Client: The target is a PepSY domain-containing protein from Mesorhizobium sp. YM1C-6-2: MTANPAPAQNFCAARAEMVKSLADKFKENPTAVGQIDGSAVIEVFVSEKGSWTILATDTNGQSCVVSAGEGFEFNVAALGEGA

The starting nanobody, numbered sequentially, is: QVQLQESGGGLVMTGGSLRLSCAVSGRTFRLAALAWFRQAPGKEREFVSGMNLLFDRTYSADSVKDRFTISRDKTKNTVYLQMNSLKPEDTAVYYCAALELKTASDIRRAEDYDYWGQGTQVTVSS

In silico complex, binder last:
Amino acid sequence: MTANPAPAQNFCAARAEMVKSLADKFKENPTAVGQIDGSAVIEVFVSEKGSWTILATDTNGQSCVVSAGEGFEFNVAALGEGA
Amino acid sequence: QVQLQESGGGLVMTGGSLRLSCAVSGRTFRLAALAWFRQAPGKEREFVSGMNLLFDRTYSADSVKDRFTISRDKTKNTVYLQMNSLKPEDTAVYYCAALELKTASDIRRAEDYDYWGQGTQVTVSS
């Protein structure tokens, strides 16, 4: 693990603060979660209008924005049985 | 889709003050930061002061942190830069810039900003 200059830390906070900011500012709420490896969790936040933000949260509970954008859609193939 | 319009630049004596304004319009709901940059002749554009809109935090370059203050009027969608104790070294074109939340971004990095105003000239005379 290499400790280079921290990537853009401006958009990092304790998870609770980050969740509140995304809900308040972008109307984005937690929608999905996954593991990157044994050390971090990815969470996807989505708004009703399809804006989205991906957070990575470390074992200390600090969440940082990994990526964000618009046009989020779920894959609906699982709903189309026999499709 | 974000438009930025600076105003308030001009000529001022050393030790004087100016207040720059930046009117922000368009699709502003995705903005994560607003900032002022400046560029003097023959130099690269440099960070002056910025505001993290997610956490309502402000940042200033060390050279100006005791003299310049960034602020925002949310009701008017306007950002200000109050510049006090001006020095000839502050002579530059001052730019307002806006950043949308996207990949991991750095509020101090000009290359990360998505929208820019046309600039306003500040000249500090001896």

Consultant: Every structure and effect described here comes from computational prediction rather than measurement.

Client: What does S105L do in the nanobody's CDR3?

Consultant: It is predicted to weaken binding. Leucine rests against target F11 as serine does, but binder I107 loses F11 and binder L54 loses target K25. The hydrophobic branch may unsettle the surrounding packing.

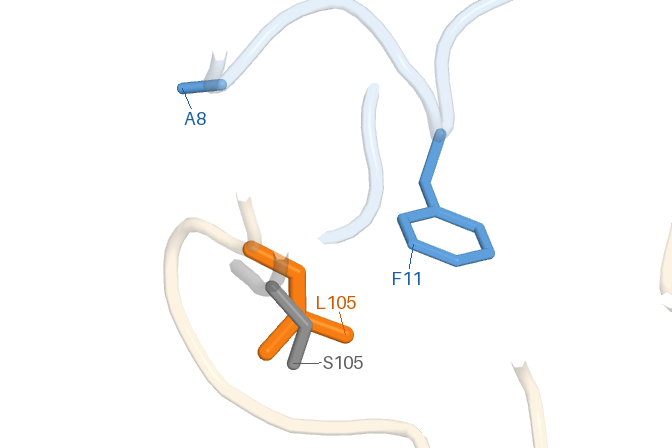
S105L beside target A8 and F11, with the old side chain gray, the new one orange and target residues blue. Dashes in these pictures mark polar contacts in a single prediction; a bond that most other predictions lack is treated as absent in the text.

Client: And L31R, in CDR1?

Consultant: The modelled interaction gets weaker. Leucine only grazes target F26, and the arginine mutant cannot be placed reliably. Positive charge near target K25 and K27 is a possible cause.

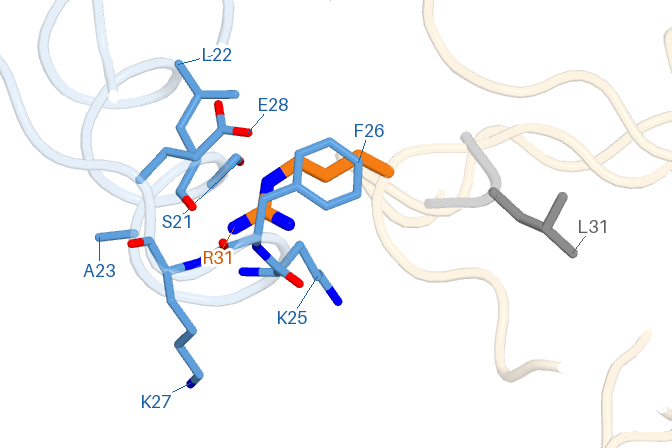
L31R laid onto the earlier pose, near target K25, F26 and K27.

Client: What about its neighbor, R30A?

Consultant: That is expected to hurt. Alanine cannot make arginine's salt bridge to target E28, and the pose becomes uncertain, suggesting that R30 helps anchor CDR1.

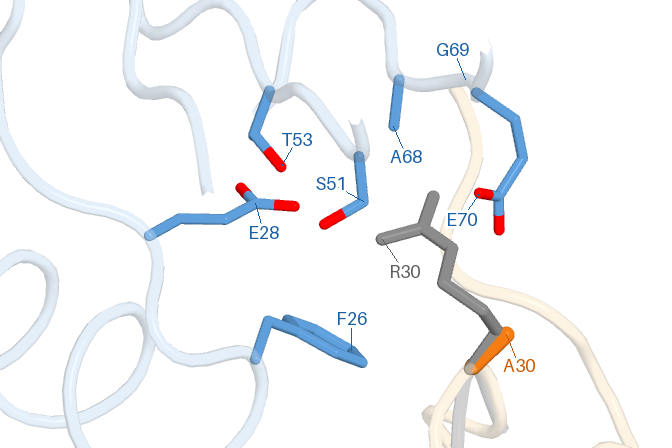
R30A with target F26, E28 and E70.

Client: How does L31Y compare?

Consultant: It is predicted to be harmless, with no gain. Tyrosine skims target F26 just as leucine does, so the position apparently has room for bulk. The starting design remains the current lead.

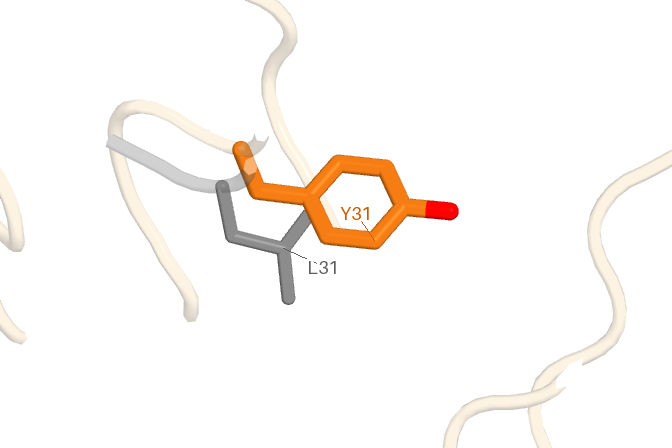
L31Y, with no target residue close enough to draw.

Client: What happens with T103G in CDR3?

Consultant: It is predicted to strengthen binding and becomes the current lead. Threonine brushes target V66 and S67; glycine also brushes V65. Elsewhere, binder R30 gains packing on target G69, though binder R72 nears the like-charged target K25. Glycine's flexibility may let the loop settle against the strand.

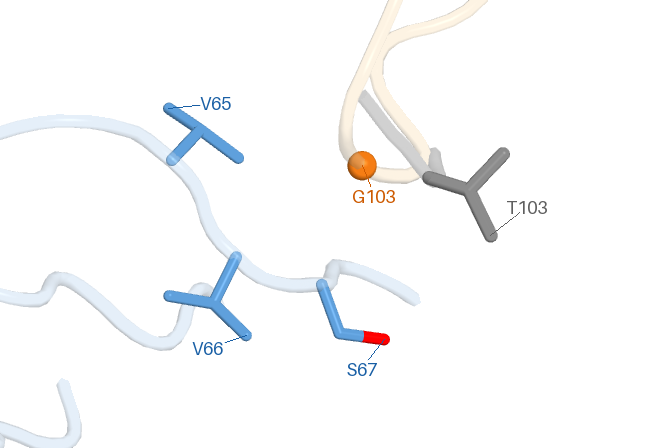
T103G beside target V65, V66 and S67.

Client: And R109H, further along that loop?

Consultant: The computed effect is neutral, so it is not kept. Arginine has only a glancing contact with target N4, and histidine has no consistent partner. The position looks peripheral.

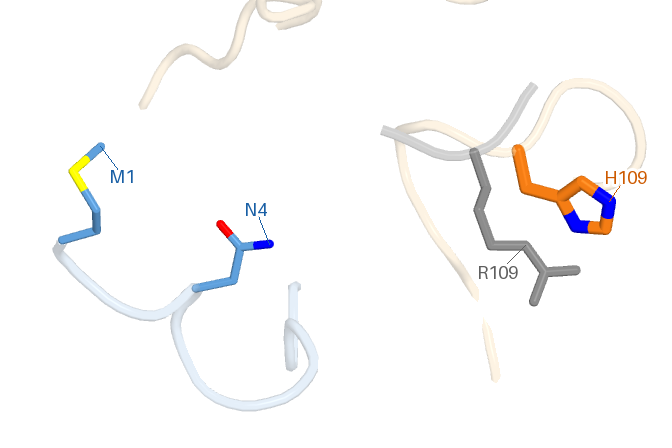
R109H with target M1 and N4.

Client: What about L31D together with S105T?

Consultant: Predicted binding is about unchanged. Residue 31 still grazes target F26, while threonine gives up serine's backbone hydrogen bond to target A8 and its packing on F11. Binder R27 loses its salt bridge to target E70, but binder R30 gains contacts with target F26 and the W52 backbone, perhaps compensating.

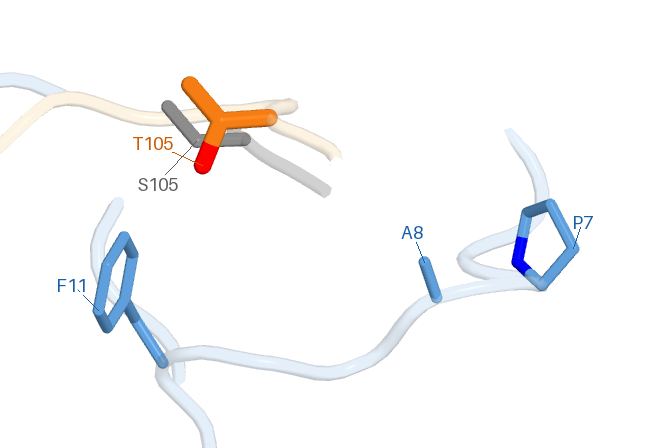
S105T beside target P7, A8 and F11.

Client: And A104P with I107S?

Consultant: The modelled interaction stays about level. Residue 104 shifts its packing from target A8 to Q9. Serine keeps isoleucine's contact with target N10, but loses the hydrogen bond to its backbone and the packing on F11. This pair alone cannot show whether the substitutions are each neutral or cancel out.

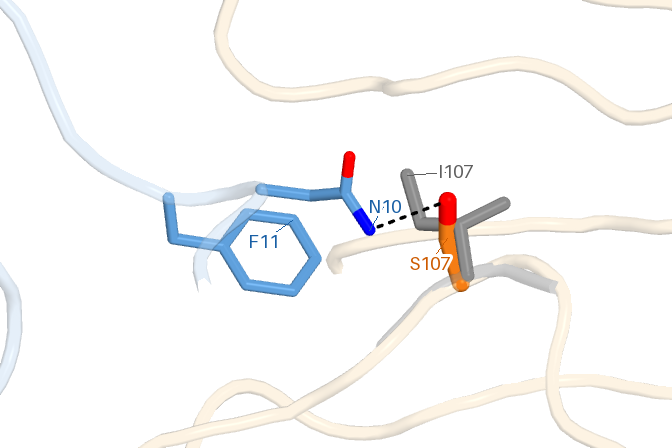
I107S beside target N10 and F11.

Client: What does S105G do?

Consultant: It is expected to make little difference, leaving T103G as the current lead. The backbone hydrogen bond moves from target A8 to N10, and this residue's packing on F11 disappears. The serine side chain seems dispensable.

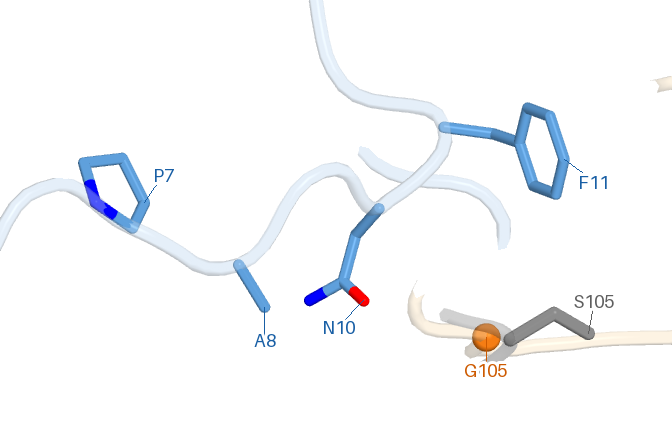
S105G with target A8, N10 and F11.

Client: How about A32I in CDR1?

Consultant: It is computed to be strongly unfavorable. Alanine sits against target F11; isoleucine reaches F26 as well, but binder L101 loses F11 and binder F55 loses target C12. The larger side chain probably crowds a snug site.

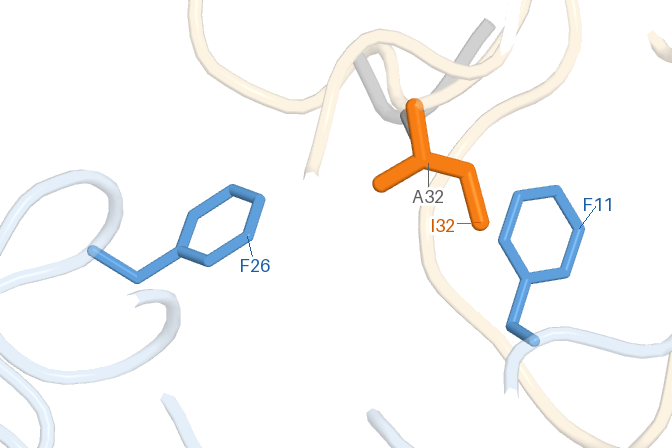
A32I with target F11 and F26.

Client: And A32G combined with F55W in CDR2?

Consultant: Together they are predicted to weaken binding. Glycine retains little of alanine's contact with target F11. Tryptophan keeps target F11, A13 and M18 and hydrogen-bonds to S21, but loses phenylalanine's packing on C12 and E17. Either substitution could spoil the fit.

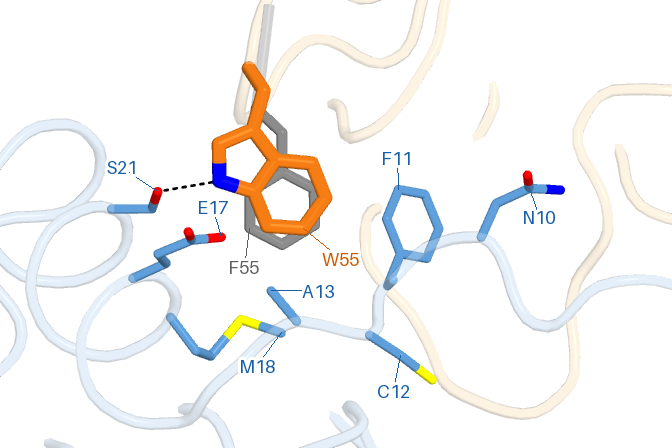
F55W among target F11, C12, A13, E17, M18 and S21.

Client: What about L53I with D56Q, both in CDR2?

Consultant: The pair is expected to hurt. Isoleucine lies more closely against target K25 than leucine does, but neutral glutamine forfeits aspartate's salt bridge to that lysine. The lost charge pairing is a plausible cause, though it is not isolated.

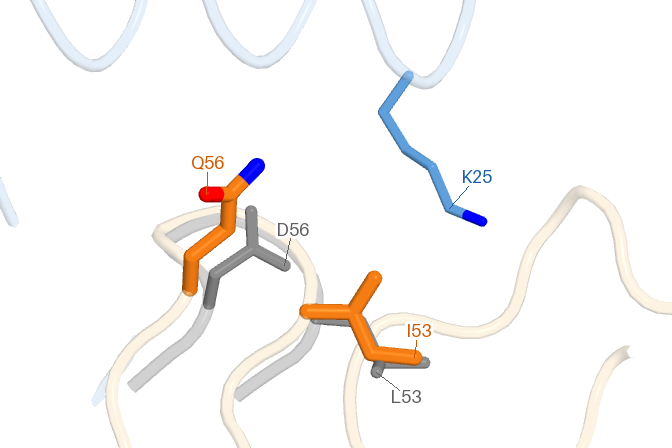
L53I and D56Q beside target K25.

Client: How does A32N fare?

Consultant: The modelled interaction gets much weaker. Alanine's fit against target F11 gives way to a complex with no dependable arrangement. Asparagine and isoleucine differ in polarity but are both larger than alanine, which points to limited space.

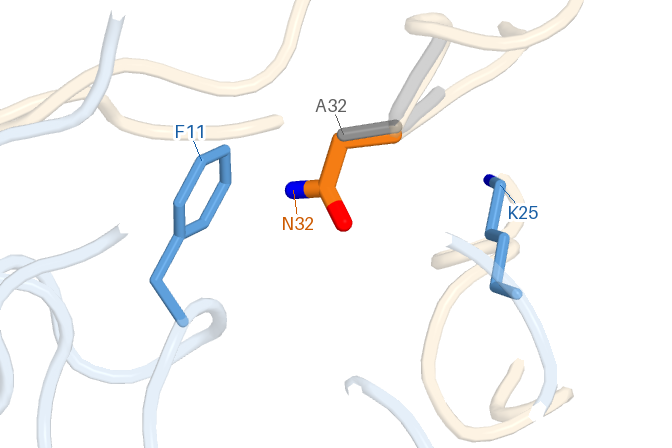
A32N with target F11 and K25.

Client: What does A104P do by itself?

Consultant: It is computed to be favorable and joins T103G in the current lead. Residue 104 trades packing on target A8 for V66, while binder D106 takes up A8. Proline may hold the loop in a suitable bend. The result also suggests that I107S offsets this benefit in the earlier pair.

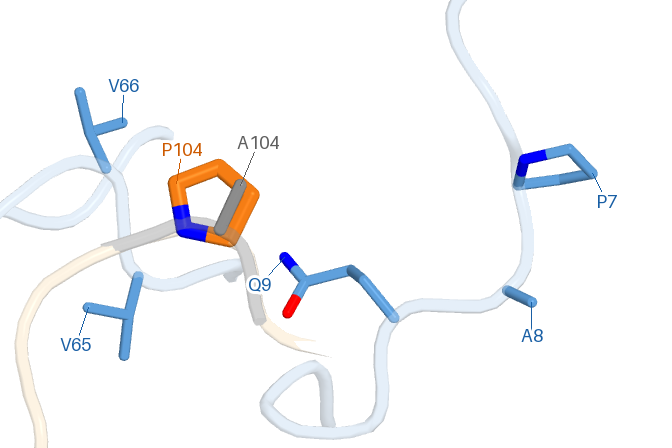
A104P with target A8, Q9 and V66.

Client: And K102Q in CDR3?

Consultant: It is predicted to be harmless but no better, and is not carried forward. Lysine and glutamine make the same backbone hydrogen bond to target A68, which needs no particular side chain.

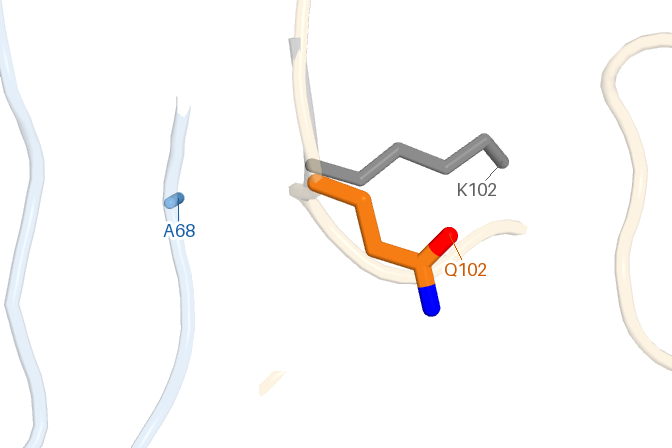
K102Q beside target A68.

Client: What about R30V?

Consultant: That is predicted to be harmful. In the current lead, arginine forms a salt bridge with target E70 and a hydrogen bond to the G69 backbone. Valine merely brushes F26 and E70, and binder L101 and K102 lose contacts too. As with alanine, a short, uncharged side chain seems unable to anchor this region.

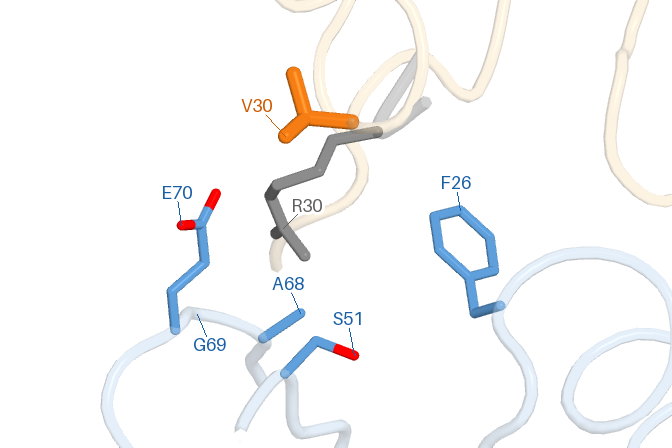
R30V with target F26, G69 and E70.

Client: And G103Y with R108I?

Consultant: This mutant is expected to bind more weakly. Tyrosine presses on target V66 where glycine only skims the strand, and isoleucine drops arginine's light contact with target N10. Backbone hydrogen bonds from binder K102 to target A68 and binder S105 to target N10 vanish. Tyrosine may displace the loop, but R108I could contribute.

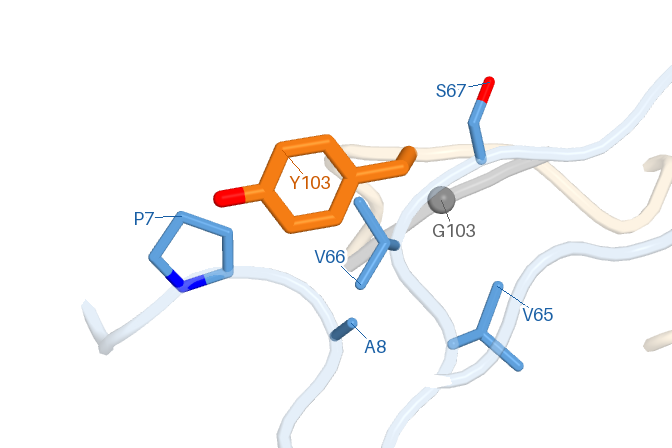
G103Y beside target V65, V66 and S67.

Client: What about S105Q with D106N?

Consultant: The modelled interaction gets stronger, and both enter the current lead. Glutamine preserves serine's backbone hydrogen bond to target N10 and its packing on F11. Asparagine removes a negative charge and exchanges packing on target A8 for light contact with A8 and N10. These contacts do not explain the gain, and neither substitution can be credited alone.

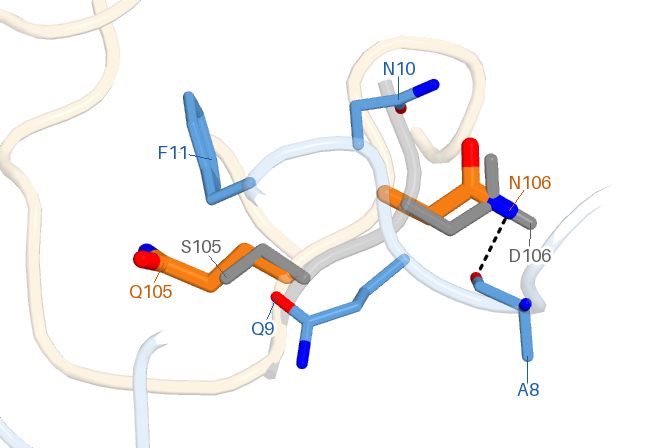
S105Q and D106N with target A8, Q9, N10 and F11.

Client: Which design comes out best overall?

Consultant: The one carrying T103G, A104P, S105Q and D106N. It is predicted to bind far more strongly than the start, with moderate confidence in the modelled interface.

Its sequence is: QVQLQESGGGLVMTGGSLRLSCAVSGRTFRLAALAWFRQAPGKEREFVSGMNLLFDRTYSADSVKDRFTISRDKTKNTVYLQMNSLKPEDTAVYYCAALELKGPQNIRRAEDYDYWGQGTQVTVSS

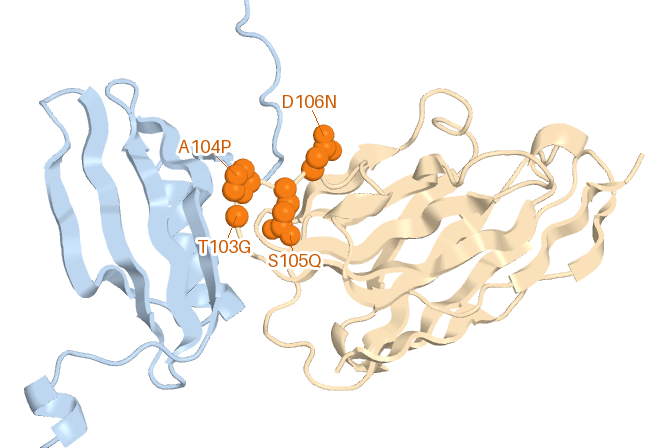
The final complex, with the target pale blue, the binder pale orange and the substituted side chains as orange spheres.

Client: So what does this target want from a binder?

Consultant: The predictions favor a close, largely hydrophobic fit around target F11, supplied by binder A32, L54, F55, L99, L101 and I107, with L54 and L101 also covering target F26. Position 32 does best as alanine. Binder N52 and I107 add hydrogen bonds to the backbone of target N10.

Around that core, they favor complementary charges: binder R30 with target E28 and E70, binder D56 with target K25, and binder R27 and R57 with target E70 and E17, respectively. R30 has the most direct support, while R27 and R57 are never varied.

In CDR3, they favor glycine at 103, proline at 104 and the polar Q105 and N106 pair, with backbone hydrogen bonds to target A68 and N10 intact. They argue against enlarging residue 32, replacing R30 with a short, uncharged residue, or placing arginine at 31 or leucine at 105.